Side-chain requirements for a nanobody against a minimal CRISPR polymerase domain

The target is the minimal CRISPR polymerase domain-containing protein from the Terrabacteria group.

Target sequence: MKKMYAFFDGDNIGSTIEILLTEGQIEKASNLSKNIQIALTEIEGFLKSKKGIEIIILGGDDILISYSSLEKEEALLEDVKSRFLKRTGNTMSCGVSENLSEAIWNLHLAKLYGKNMIKGIK

Starting nanobody, numbered sequentially along the chain: QVQLQESGGGLVQAGGSLRLSCAVSGITLGKSKTYWYRQAPGKQRELVAIILRSEQIFYADSAKGRFTISRDNTKNTVYLQMDNLKPEDTAVYYCNAAYDGMFYWGQGTQVTVSS

In silico complex, binder last:
Amino acid sequence: MKKMYAFFDGDNIGSTIEILLTEGQIEKASNLSKNIQIALTEIEGFLKSKKGIEIIILGGDDILISYSSLEKEEALLEDVKSRFLKRTGNTMSCGVSENLSEAIWNLHLAKLYGKNMIKGIK
Amino acid sequence: QVQLQESGGGLVQAGGSLRLSCAVSGITLGKSKTYWYRQAPGKQRELVAIILRSEQIFYADSAKGRFTISRDNTKNTVYLQMDNLKPEDTAVYYCNAAYDGMFYWGQGTQVTVSS
């Protein structure tokens, strides 16, 4: 069985916070930071409820997981994105591959191709 | 205008140590994800280590326990301390930064580990 990697990164988090702070919306910036932490906690619980997923990185707006096989792989990965969006109002991009370096490259392509997408699913 | 410049490579005997540096200009490393990669002759470029914006760190299996990534935000520089080097660590080492949806590479620094 081949080990797969999925690397998620929040879209526009830094620029969203910067805009809010520049506009004097300090409470909204603080609430976004709190909501990111809540989103990651909820996503952690969701991922841990699934068999065969290893959480390698979970922090800030970054998530890295590995798995050998998943039923409905794309639907699960989209569910992670949806949970983050619902809590934070920001989307995520994701790169997938059996090779970690290639998963990171696919994440970069997702960002270049318009964000809010998964690259590397067959 | 973004530049990443690696340094600190060279020839070292097996069991030795090297410290690589990646000096960065044009972007703020504290707002970047930074990676070390390496590429041996005839092989694909492979990940060595990651340091995230939050300062969380990941090491590839080949680097765990021997290599240490760190970041100095005041100098805008990322480091890779490599200890207990082995001949299979011989490669060109590249730093790479992801910032604002863009991906930036250094020119690389050669590391050669003699047996």

Nothing here has been tested at the bench: all structures and all changes in binding are computational predictions.

The first variant, T28A+Q56S+F103R, has weaker predicted binding than the starting nanobody, which remains the template. In CDR3, F103 lies against the target's helical residues I104, W105 and H108, whereas arginine keeps only H108. Serine at binder position 56 trims an already faint contact, and position 28 has no steady partner. A positive charge may suit this lysine-bearing helix poorly, but the swaps cannot be judged separately.

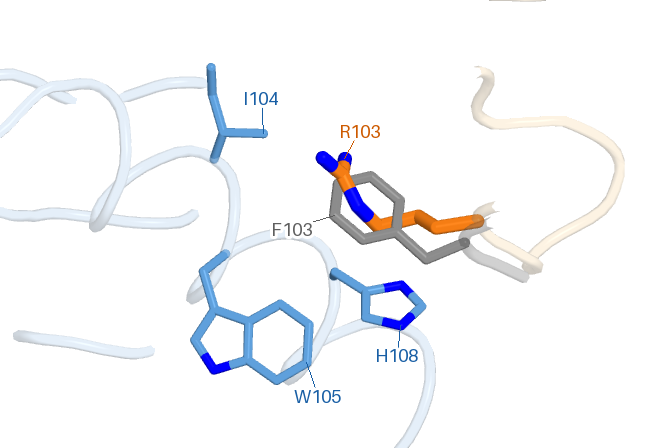
F103R beside target I104, W105 and H108, with the old side chain in gray, the new one in orange and target residues in blue. The close-ups each come from a single predicted structure, whose polar contacts are dashed; the description keeps to bonds found in a majority of the models.

F58R alone greatly reduces predicted binding and is discarded. The CDR2 phenylalanine rests on target I56 and L100, and with arginine the nanobody can no longer be placed reliably. The likely cause is that a charged group is costly to bury against these aliphatic side chains.

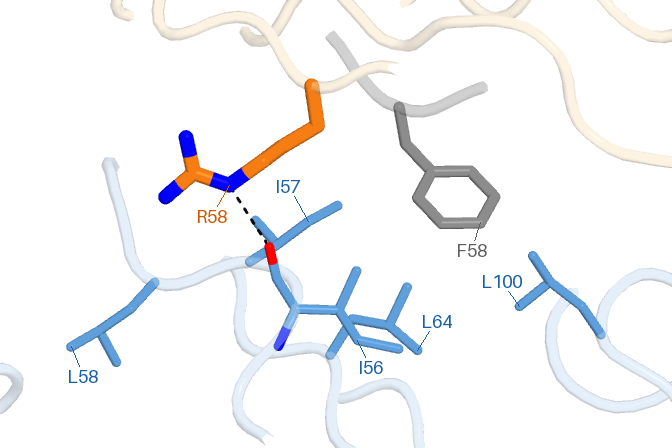
F58R with target I56, I57, L58, L64 and L100.

L52W+G101Y+F103I underperforms the template by a wide margin in silico. Before the swaps, binder L52 sits on target I57 and D62, G101 grazes target H108, K111 and L112, and F103 covers the adjoining helix surface. The variant has no dependable pose. Crowding by the new rings at 52 or 101 is plausible, although no single swap is isolated.

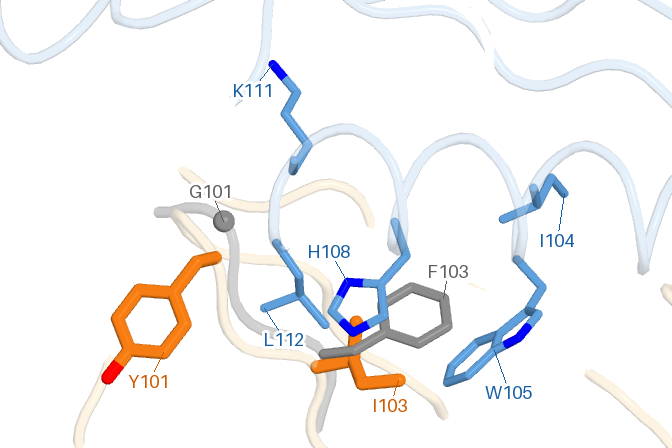
G101Y and F103I, laid onto the template's pose, with target I104, W105, H108, K111 and L112.

Y35D+Q56T is predicted to be strongly deleterious and is not kept. In the template, Y35 of CDR1 leans on target I104, while Q56 of CDR2 only skims target residues I57 to G60. The variant's binding mode is unresolved. Trading an aromatic ring for a short carboxylate probably uncovers the isoleucine, though the threonine may also contribute.

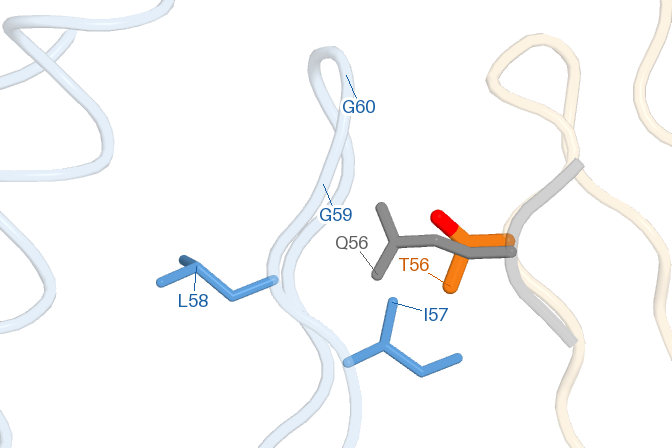
Q56T with target I57, L58, G59 and G60.

With R53V+F103V, predicted binding is essentially unchanged, and the template stays. Binder R53 forms salt bridges with target D9, D61 and D62, all of which valine gives up. At binder position 103, valine retains target H108 but loses I104 and W105. The contacts do not explain so neutral a result, which suggests that both original side chains contribute less than their appearance implies.

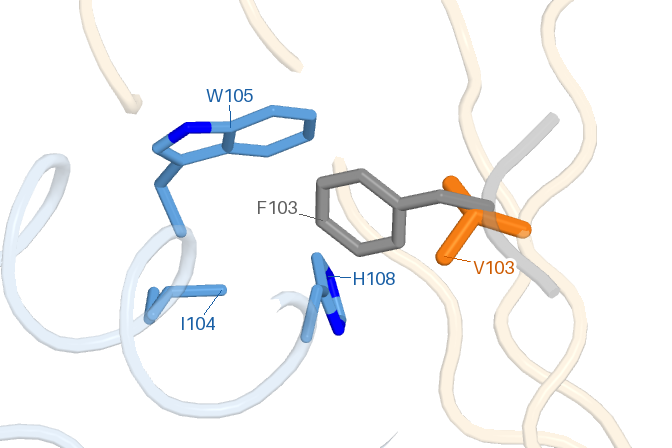
F103V with target I104, W105 and H108.

I57L+G101A improves predicted binding and becomes the template. Binder position 57 has no steady target contact before or after. In CDR3, alanine settles against target K111 where glycine only brushed the helix, and elsewhere binder K31 gains a salt bridge to target E18. A methyl group could fill a small gap and stiffen the loop, but an indirect effect of the leucine cannot be excluded.

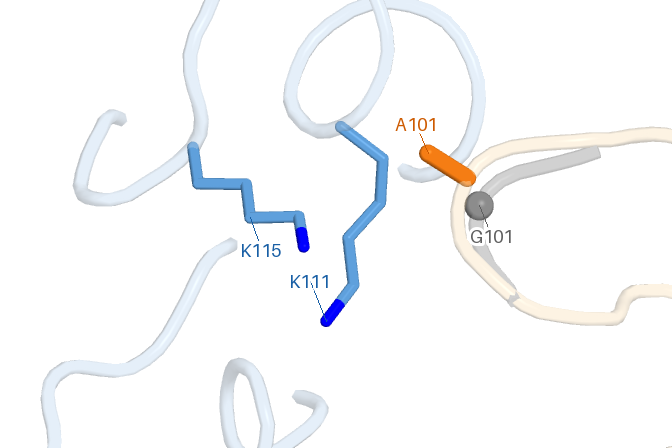
G101A with target K111 and K115.

F58W gives stronger predicted binding and is carried forward. Tryptophan keeps the contact with target L100, although the one with target I56 and the bridge from binder K31 to target E18 both disappear. The gain belongs to this swap, yet the contacts do not account for it. One inference, consistent with the arginine result, is that this hydrophobic site prefers a broad, uncharged ring.

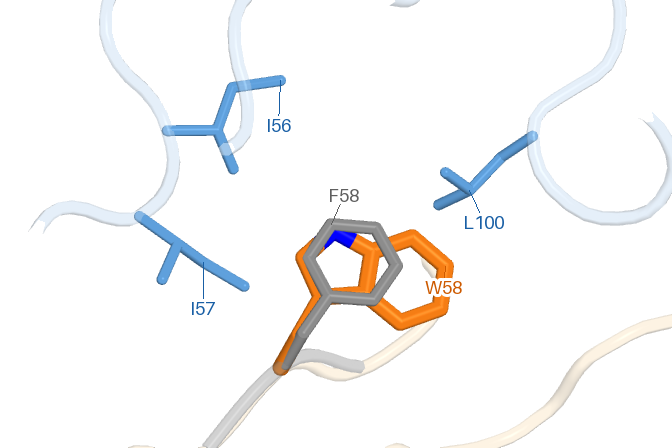
F58W with target I56, I57 and L100.

T28A on its own is predicted to be neutral and is not adopted. Neither threonine nor alanine at this CDR1 position engages the target steadily. The loss in the first variant therefore probably came from its other swaps.

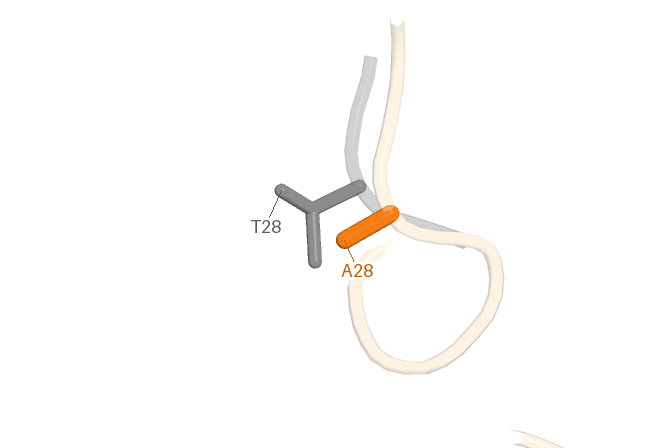
T28A, with no target residue near enough to be drawn.

For Y35F+I50P+Q56Y, predicted binding is far weaker, so the template is retained. Binder Y35 had rested on target I104, I50 had lightly touched target F7 and I104, and Q56 had grazed target I57 to G59. No reliable complex emerges afterwards. Proline removes a backbone hydrogen-bond donor and may distort the start of CDR2, but the lost hydroxyl at 35 and the added bulk at 56 are also candidates.

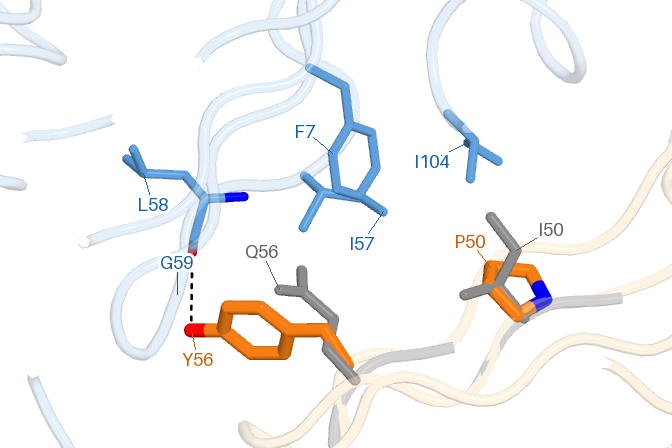
Q56Y and I50P with target F7, I57, L58, G59 and I104.

L29V+T34M+Q56S outperforms the template in silico and replaces it. Positions 29 and 34 in CDR1 have no steady target contact in either form, and serine, like glutamine, only skims target I57 and G59. The new contacts arise elsewhere, as binder K33 and L52 both come to lie against target F7. The swaps may thus act indirectly, by adjusting how CDR1 and CDR2 sit on the target's strands.

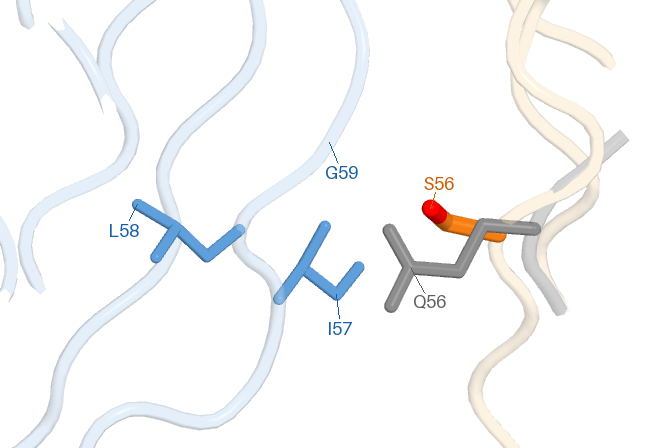
Q56S with target I57, L58 and G59.

Y35N+S56T sharply reduces predicted binding and is set aside. Asparagine loses the tyrosine's contact with target I104, and binder L52 parts from target F7, even though T56 sits more firmly on target I57 than serine did. Every variant so far that replaces Y35 fares badly, which points to a need for tyrosine, although each carries other swaps too.

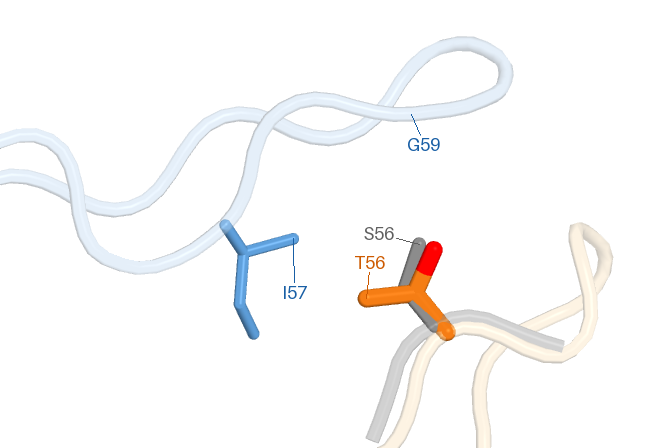
S56T with target I57 and G59.

Predicted binding is much weaker with L52Y+S56V, and neither swap is kept. In the template, binder L52 nestles among target F7, I57 and D62, with S56 at the edge of target I57 and G59. The variant cannot be positioned with confidence. As with tryptophan earlier, a rigid aromatic side chain may not fit the space that leucine occupies, though the branched valine could share the blame.

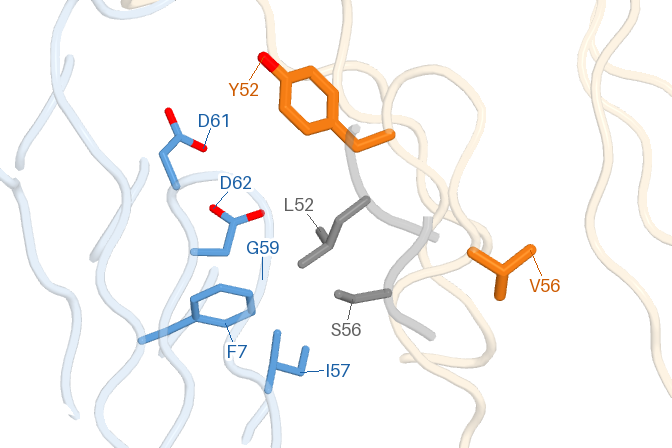
L52Y and S56V with target F7, I57, G59, D61 and D62.

S32L+F103T is predicted to be beneficial, and both swaps enter the template. Binder position 32 makes no steady contact either way, and threonine exchanges the ring's packing on target I104, W105 and H108 for a glancing touch on H108. Framework Y37 regains its contact with target S101, while binder K33 leaves target F7 and binder L47 leaves target I104. These changes offer no clear explanation. Leucine may support the CDR1 conformation, and the ring at 103 is evidently dispensable in this setting.

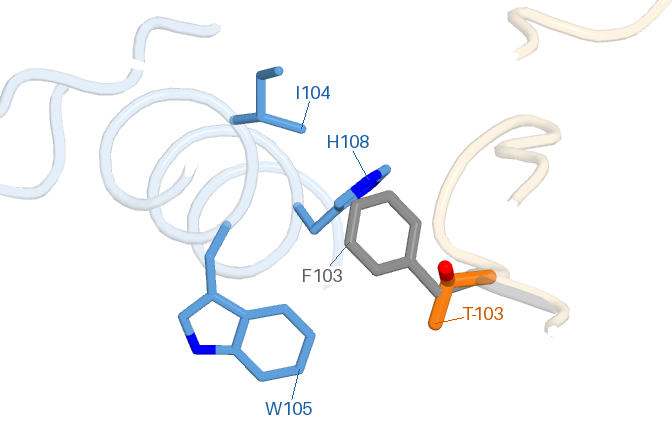
F103T with target I104, W105 and H108.

L52F+L57Y+D100W underperforms severely in silico, leaving the template as it is. The swaps replace the leucine seated on target F7, I57 and D62, another that just reaches target I57, and a CDR3 aspartate paired with target K115. No trustworthy pose remains. An aromatic residue at 52 again accompanies a large loss, but removing the salt bridge or enlarging binder position 57 could matter as well.

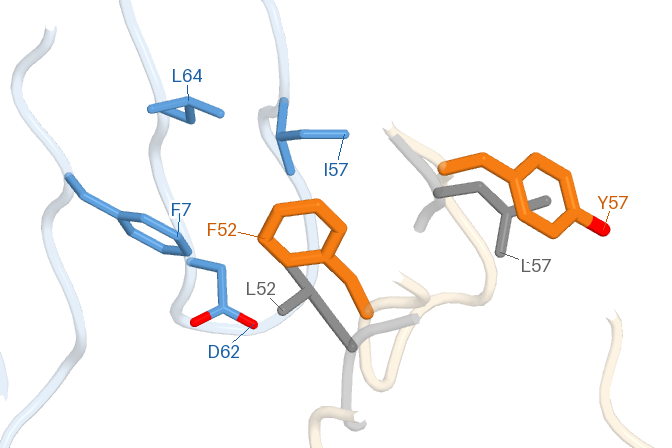
L52F and L57Y with target F7, I57, D62 and L64.

R53L+S54T reduces predicted binding and is dropped. Leucine forfeits the arginine's salt bridges to target D9, D61 and D62, while binder K33 picks up one to D61. Threonine presses on target G59, where serine only brushed G59 and G60. Since valine at 53 was tolerated in an earlier variant, the lost bridges are an incomplete explanation, and the shape of leucine or crowding at 54 may be involved.

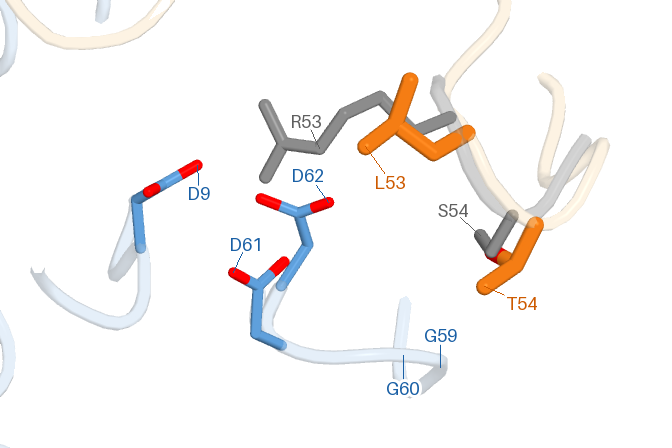
R53L and S54T with target D9, G59, G60, D61 and D62.

R53K leaves predicted binding about the same, so the template keeps arginine. Lysine preserves the salt bridges to target D9 and D61 but not the one to D62. The wider reach of the guanidinium group appears to add little.

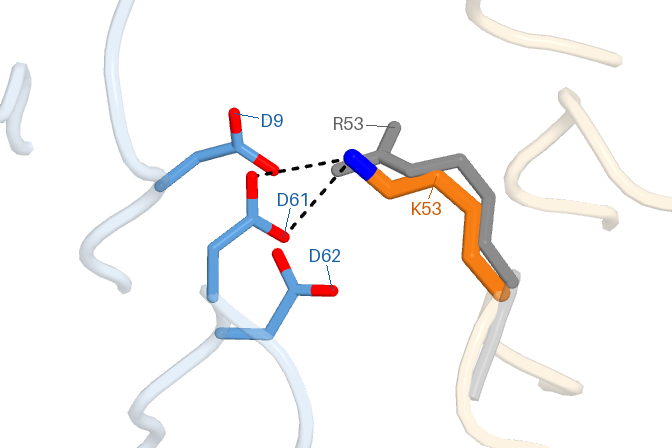
R53K with target D9, D61 and D62.

R53E+D100E is predicted to be neutral and is not carried forward. Glutamate at 53 replaces the salt bridges with a like charge beside target D9, D61 and D62. Meanwhile, the longer acid at 100 pairs with target K111 as well as K115, and binder K33 packs against target D9. A gain in CDR3 may offset repulsion in CDR2, or the charge at 53 may simply matter little, as the valine variant suggests.

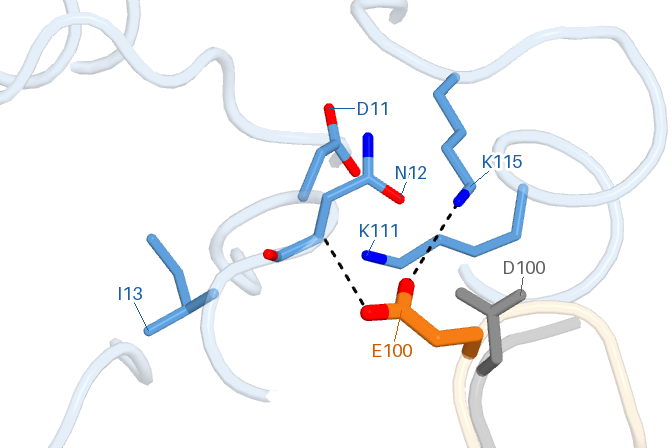
D100E with target D11, N12, I13, K111 and K115.

The best design overall is the template carrying L29V+S32L+T34M+Q56S+I57L+F58W+G101A+F103T. Its predicted binding is far stronger than that of the starting nanobody, and its interface is modelled with confidence.

Final sequence: QVQLQESGGGLVQAGGSLRLSCAVSGITVGKLKMYWYRQAPGKQRELVAIILRSESLWYADSAKGRFTISRDNTKNTVYLQMDNLKPEDTAVYYCNAAYDAMTYWGQGTQVTVSS

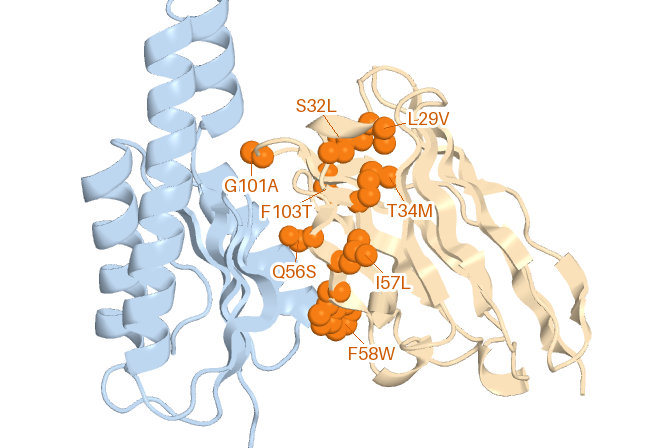
The whole final complex, with the target in pale blue, the binder in pale orange and the side chains that differ from the start as orange spheres.

The predictions favor a binder that covers the target's hydrophobic surface with side chains of well-matched size. This means tyrosine at 35 against target I104, leucine at 52 among target F7, I57 and D62, and tryptophan at 58 on target L100, the only improvement traced to a single swap. Framework Y37 and L47 extend this surface over target S101 and L100. Around it, binder K33 and R53 meet the target's aspartate cluster and an acid at 100 meets target K115, although position 53 is more permissive than its salt bridges suggest.

At the margins, the predictions favor small residues, namely serine at 56, alanine at 101 and threonine at 103, each introduced alongside swaps that make no steady target contact themselves. They argue most directly against arginine at 58. On the evidence of combined swaps, they also disfavor aromatic residues at 52, replacement of Y35 and, more tentatively, proline at 50, bulky rings at 100 or 101 and arginine at 103.